A tryptophan on one of the target's helices lies beside an aspartate in a loop, offering a binder a broad aromatic face and a negative charge close together. The target is a DNA mimic protein DMP19 C-terminal domain-containing protein from Pirellulaceae, possibly just one domain of it, and the binder is a 93-residue minibinder. All structures and binding effects here are model predictions, not experimental findings.

Target: MVFRRILEILNRPDPNDPRRLAGMGMGQTFSELVADVNDFNVANGFFGLIDGPHHGEFNASFYRSIEQPIMLTWHANGIIGNGGFAYLFEAEWPGDPDYELTIDAHRAIGCDSQVEAFNLALNAVAGSGDRDRRREAFLELPDEQQNQINSLYWGEDGTPEKQIAVYVRRNVKKLVHLRGRIS

Starting binder: MRRRSPYSRPNVVDRMLDYLDWAIAKAKNPEDITRSEIVRMLKTLVVMFEFYEKSERYAKQMKPDFREFWEENKDTLEEKMEELLELLLDLLE

Predicted structure:
Amino acid sequence: MVFRRILEILNRPDPNDPRRLAGMGMGQTFSELVADVNDFNVANGFFGLIDGPHHGEFNASFYRSIEQPIMLTWHANGIIGNGGFAYLFEAEWPGDPDYELTIDAHRAIGCDSQVEAFNLALNAVAGSGDRDRRREAFLELPDEQQNQINSLYWGEDGTPEKQIAVYVRRNVKKLVHLRGRIS
Amino acid sequence: MRRRSPYSRPNVVDRMLDYLDWAIAKAKNPEDITRSEIVRMLKTLVVMFEFYEKSERYAKQMKPDFREFWEENKDTLEEKMEELLELLLDLLE
């Protein structure tokens, strides 16, 4: 899938590549990353630590239960930001094809408007009867309805980053297995 | 990088632009580039063209700040992708 290929290329460090990710913190310790005041740096940094062995590939079954709120929320936020629920429904979403774990992840970190948006989108396409037709069914909704559902997910800028950062700080003891991945 | 978004999806475009700048610079100085590196760059370009087409398909569905960022950068992105492609094809000659 094109989205997965791009994430693989851009998220995997090349030793000879001069690019660096913000929040992965050249020189940051694990404690300094957790304490970073920029919520984006915390969210993106932990995404990178968990993603490391997966090289940008998404599969909900890859992640420990403590990691799922970070990974499922961040992946969903990215794809919905770039193409709304129509784009999400194009993706196979392996390991969670009916979005149950993804919705649970959003709920677990307090992304309640995003949970509501998921429920509205899925209810609106429930009559399709076929997973592969969800994208088409969503695009056949009135444009205003599509925009209203997508806008509810988007909400205020920075909400997923904020809620992931809060979740990380509250659960740092359960995330210490990632400490060895900080280079 | 002059333009950087704190949101994850604009980061993809920024990373593509950074890669393209690096790859174009490398392709213009071909003394250090191997044939296998050229093939890898071409494969990366195929993925980038697919991303570009997907993004245009969904442009009206993008989050407003992502769409603004995409519209500001898509022509530059396409120009750099085409420039790299021409350089790599010349190197295969």

The tryptophan is Trp154 and the aspartate Asp157. Each mutant is made from the incumbent, the best binder so far, and compared with it.

## Mutant 1: R4K, Y7H

The binder's Arg4 and Tyr7, in its N-terminal loop, make no steady target contact. The score is essentially unchanged, so the starting binder stays. The pose shifts, but Lys4 finds no partner and His7 only grazes the target's Phe40.

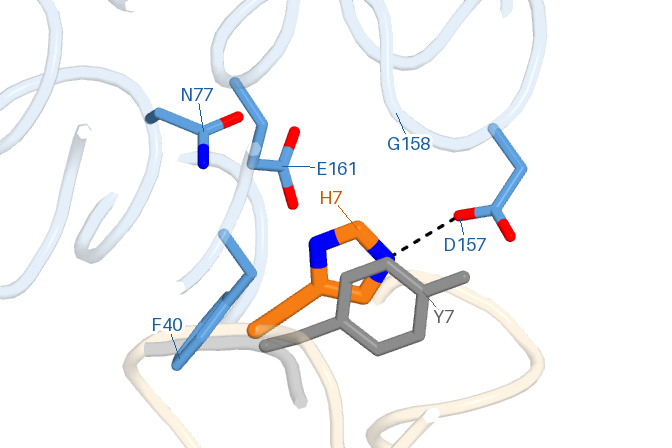
Y7H near the target's Phe40 and Asp157, with the old side chain gray, the new one orange and target residues blue. Each close-up shows one of several predicted models, with close polar atoms joined by dashes; a bond that most other predictions lack is treated as absent in the text.

## Mutant 2: N11Q, K63G

Asn11, in the binder's first helix, has no lasting contact. Loop residue Lys63 hydrogen-bonds backbone to backbone with the target's Gly81, packs against Gly81 and Trp154, and salt-bridges Asp157. This mutant is far inferior by the score and cannot be placed reliably. Glycine probably gives up an anchor and loosens the loop, though N11Q may contribute.

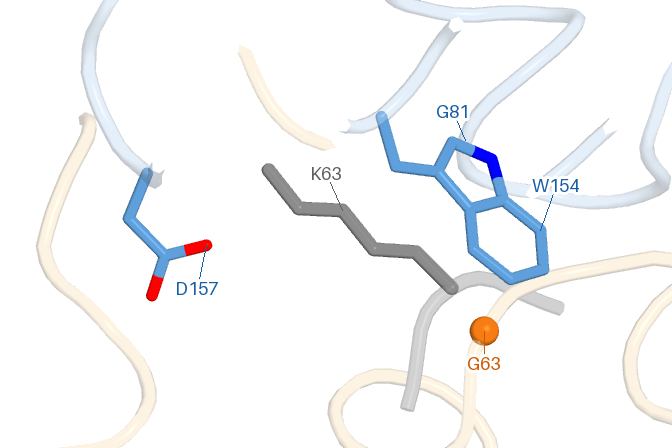
K63G, laid onto the incumbent's pose, beside the target's Gly81, Trp154 and Asp157.

## Mutant 3: R15Q, Q61N

Arg15, in the first helix, rests on the target's Leu10 and Leu21. Gln61, ending the second, packs against the target's Gly83 and hydrogen-bonds to Gly84's backbone, Gln146 and Asn150. The pair is expected to help and is carried forward. Asn61 keeps those contacts with a shorter side chain, Gln15 brushes the target's Leu7 and Leu10, and the binder's Val12 gains packing on Ile6 and Leu7. Removing a charge from a hydrophobic patch may matter, as may a less flexible hydrogen-bonding group.

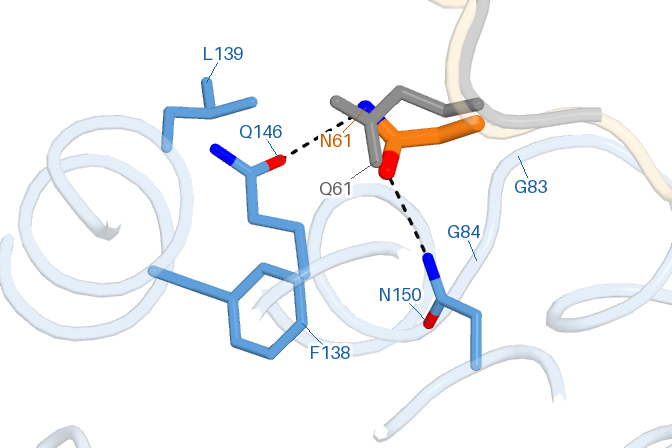
Q61N among the target's Gly83, Gly84, Gln146 and Asn150.

## Mutant 4: R9L, F66Y

Arg9, in the first helix, packs against the target's Phe3 and Asn82 and hydrogen-bonds to the latter. Phe66, in the third, covers the target's Gly81 and Asn82. Superior by the score, this mutant becomes the incumbent. Leu9 retains Phe3 and a backbone hydrogen bond to Asn82, while Tyr66 packs as before. Leucine plausibly suits the aromatic neighbor, but the credit cannot be divided.

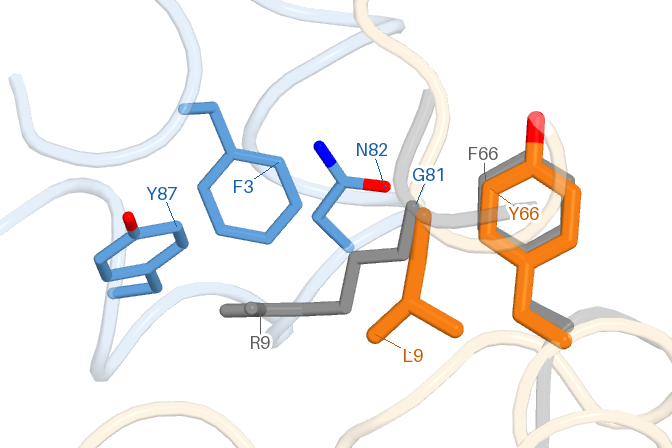
R9L and F66Y by the target's Phe3, Gly81 and Asn82.

## Mutant 5: L9P, K60I

Leu9 holds the target's Phe3 and Asn82, and Lys60, in the second helix, salt-bridges its Asp143. These mutations are expected to hurt greatly. Pro9 just skims Asn82, and Ile60 has no steady partner. Proline's missing amide hydrogen and the lost charge pair are both plausible causes.

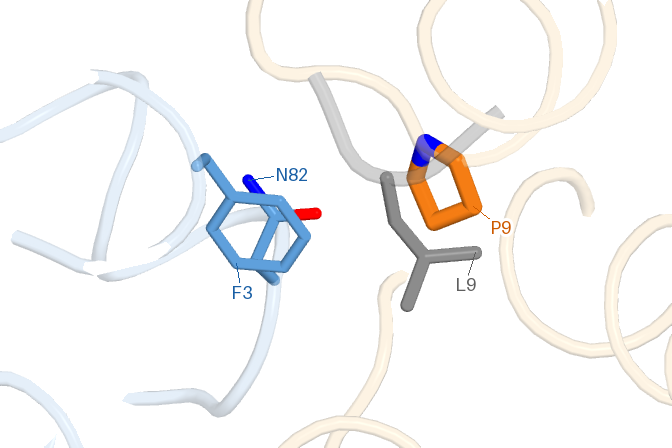
L9P beside the target's Phe3 and Asn82.

## Mutant 6: L9F, K63A

Leu9 lies against the target's Phe3, and Lys63 spans its Gly81, Trp154 and Asp157. By the score the result is much inferior, and no dependable pose emerges. Alanine cannot reach the aspartate, and phenylalanine may be too bulky at position 9.

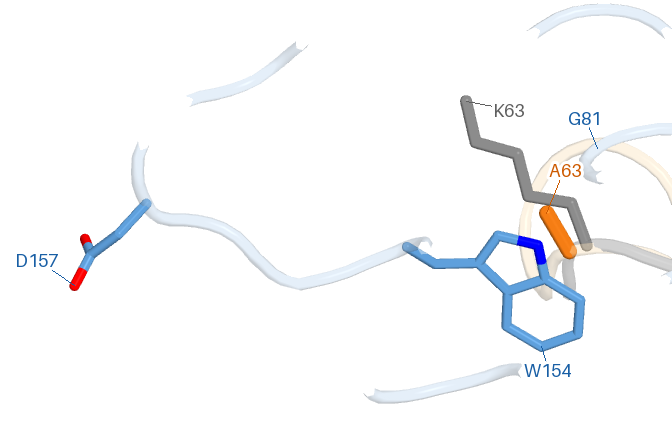
K63A with the target's Gly81, Trp154 and Asp157.

## Mutant 7: L9V, N61D

Leu9 contacts the target's Phe3 and Asn82, while Asn61 hydrogen-bonds to its Gln146 and Asn150. The changes are expected to hurt. Val9 keeps both partners, but Asp61 loses both of those bonds, and the binder's Lys60 parts from the target's Asp143. A carboxylate cannot donate hydrogen bonds as an amide does, which may explain the decline.

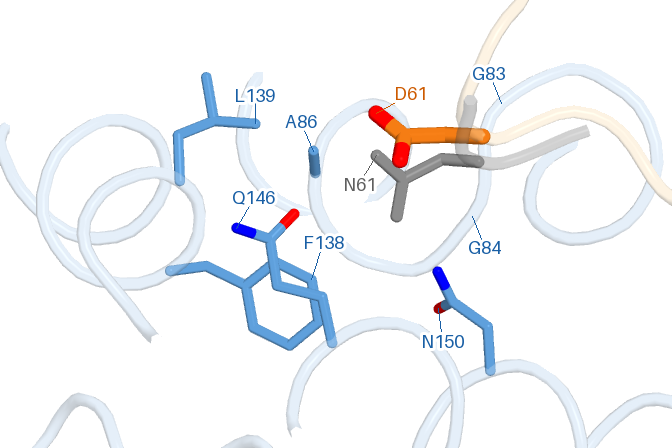
N61D near the target's Gly84, Gln146 and Asn150.

## Mutant 8: R3K, M62F

Arg3 packs against the target's Phe40 and hydrogen-bonds to Asn41. Loop residue Met62 lightly touches the target's Gly81, Asn82, Gly83 and Trp154. The score puts this mutant far below the incumbent. Lys3 preserves its contacts and Phe62 packs on Asn82 and Gly83, although the binder's Lys54 loses packing on Glu90. These contacts do little to explain so large a drop.

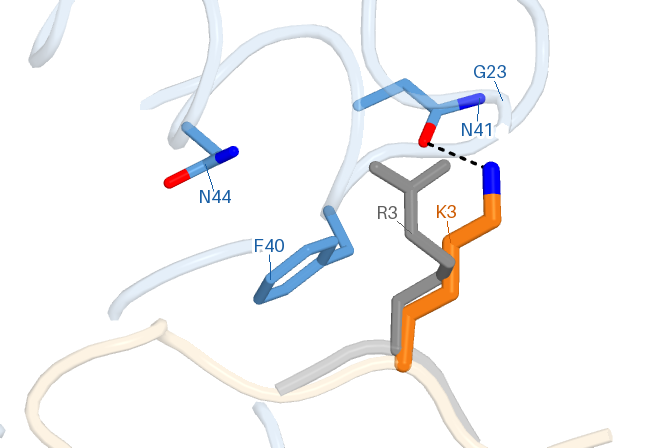
R3K alongside the target's Phe40 and Asn41.

## Mutant 9: P6N, M62D

Pro6 grazes the target's Leu7 and Asn44, and Met62 skims its Gly81 to Gly83 stretch and Trp154. Together the mutations are expected to hurt badly. Asn6 remains marginal, Asp62 hydrogen-bonds to the backbone of Gly83, and the binder's Arg3 loses its bond to Asn41. With both Met62 replacements faring poorly, methionine may support the binder's own loop, though neither is tested alone.

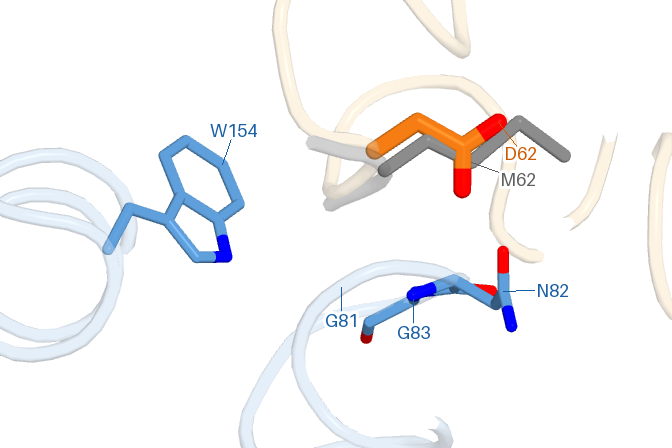
M62D near the target's Gly81, Asn82, Gly83 and Trp154.

## Mutant 10: L9F, K63R

Leu9 engages the target's Phe3 and Asn82, and Lys63 its Gly81, Trp154 and Asp157. This combination is markedly inferior by the score. Arg63 reproduces lysine's contacts, whereas Phe9 touches Asn82 but loses Phe3 and the backbone bond. Suspicion falls on the phenylalanine, without clearing the arginine.

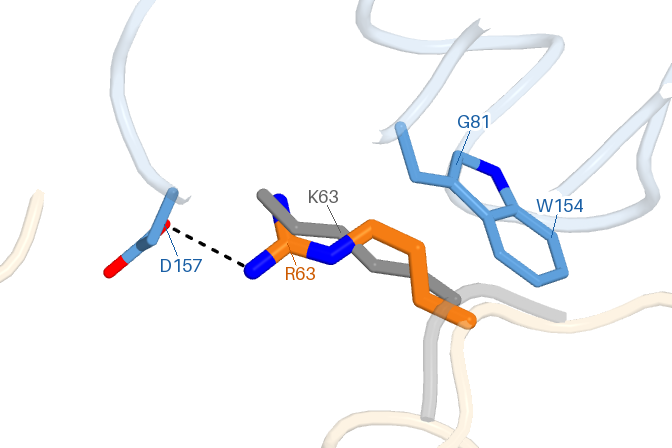
K63R against the target's Gly81, Trp154 and Asp157.

## Mutant 11: R2M, K63D

Arg2 has only glancing contact with the target's Asp157, the salt-bridge partner of Lys63. The pair is expected to hurt severely. Met2 makes no steady contact, and Asp63 keeps Gly81 and Trp154 but loses the bridge. Replacing two positive charges near Asp157 and introducing a negative one is the likely cost.

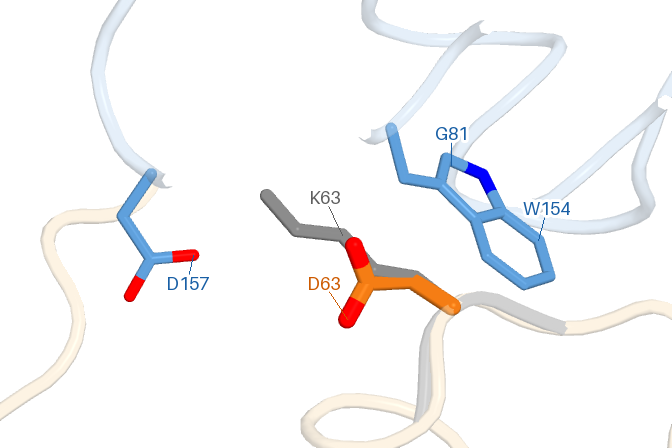
K63D next to the target's Gly81, Trp154 and Asp157.

## Mutant 12: S8N, Y66F

Loop residue Ser8 brushes the target's Phe3 and Asn82, and Tyr66 covers its Gly81 and Asn82. The mutant proves inferior by the score. Phe66 packs as tyrosine does, and Asn8 grazes the target's Phe40 and Asn82. The binder's N-terminal contacts rearrange, with Arg3 losing its bond to Asn41, so the missing hydroxyl need not be the cause.

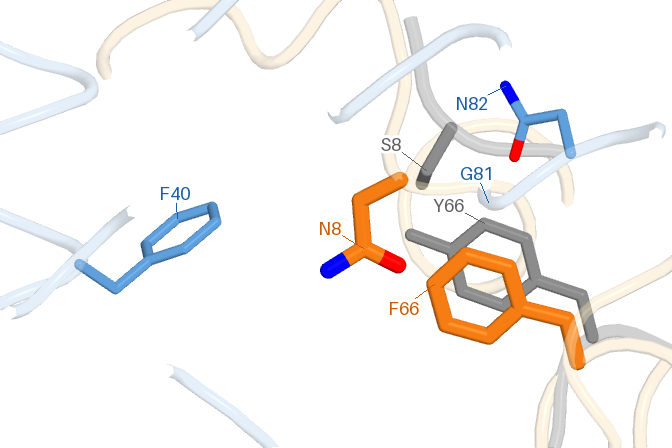
Y66F and S8N by the target's Phe40, Gly81 and Asn82.

## Mutant 13: S5P, R40I

Ser5 lightly meets the target's Phe40 and Trp74, while the binder's Arg40, in the second helix, sits near the target's like-charged Arg12. The mutations are expected to help, giving a new incumbent. Pro5 packs on both aromatic rings, and Ile40 makes no steady contact. Better packing, a stiffer loop and relief of repulsion could each contribute.

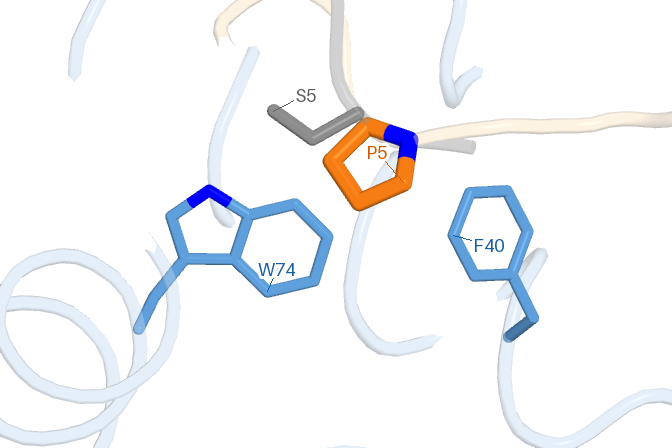
S5P with the target's Phe40 and Trp74.

## Mutant 14: R2S, K54R

Arg2 has no steady partner in this incumbent. Lys54, in the second helix, packs against the target's Val2, Tyr87 and Glu90 and salt-bridges the last. By the score, the mutant is inferior. Arg54 keeps the bridge but packs only on Tyr87. Ser2 gains a backbone hydrogen bond to the target's Asn16, while the binder's Pro5 and Tyr7 lose contacts with Phe40 and Phe47, respectively. Lost packing at either end may be responsible.

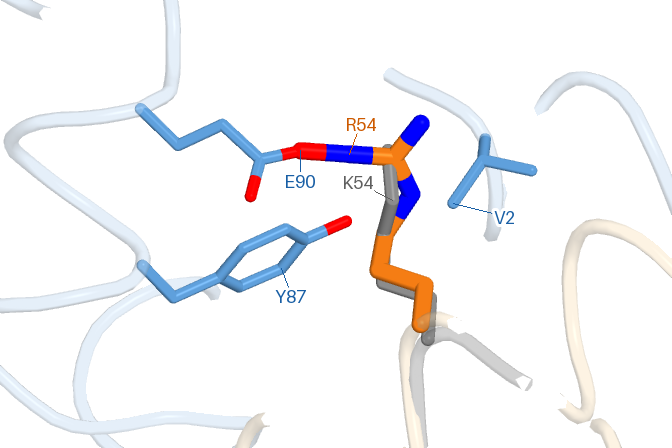
K54R among the target's Val2, Tyr87 and Glu90.

## Mutant 15: R4S, V47M

Arg4 grazes the target's Phe40, and Val47, in the second helix, nestles against its Arg5, Ile6 and Ile9. These changes are expected to hurt substantially. Ser4 touches little and Met47 keeps the same partners, but the binder's Val12 and Phe51 lose the target's Ile6 and Val2, respectively, and Pro5 loses Phe40. The longer methionine may wedge the helices apart.

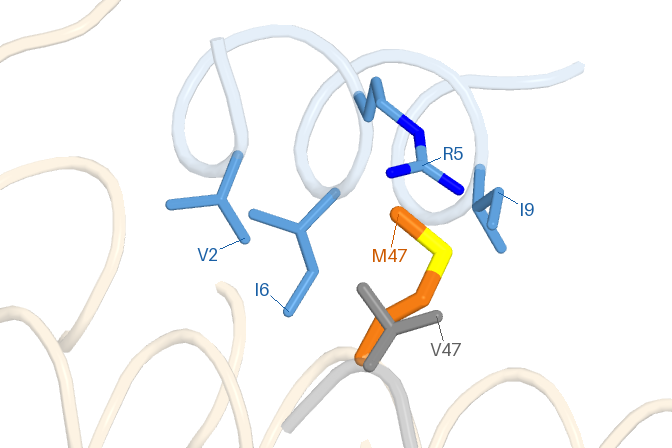
V47M against the target's Val2, Arg5, Ile6 and Ile9.

## The overall best

Mutant 13 carries S5P, R9L, R15Q, R40I, Q61N and F66Y. It is far superior to the starting binder by the score, with a confidently predicted interface.

Final binder: MRRRPPYSLPNVVDQMLDYLDWAIAKAKNPEDITRSEIVIMLKTLVVMFEFYEKSERYAKNMKPDYREFWEENKDTLEEKMEELLELLLDLLE

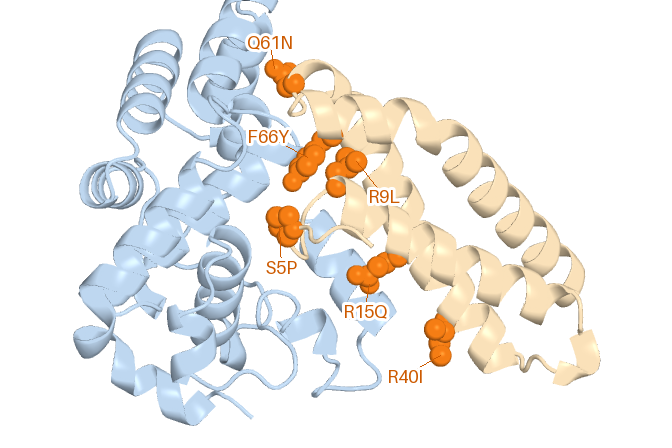
The final complex, with the target pale blue, the binder pale orange and the changed side chains as orange spheres.

## What the target wants

Because mutations come in pairs, single-position preferences remain inferences. The predictions favor compact hydrophobic side chains, the binder's Leu9, Val12 and Val47, against the target's Phe3, Ile6, Leu7 and Ile9. They also favor Pro5 on the target's Phe40 and Trp74, and an aromatic ring at binder position 66 over Gly81 and Asn82.

On the polar side, they favor a neutral amide at binder position 61 for the target's Gln146 and Asn150, and lysines at 54, 60 and 63 for its Glu90, Asp143 and Asp157, with the last lying across Trp154. The modelled results argue against proline or phenylalanine at binder position 9, methionine at 47, aspartate at 61, phenylalanine or aspartate in place of Met62, and a short or acidic side chain at 63.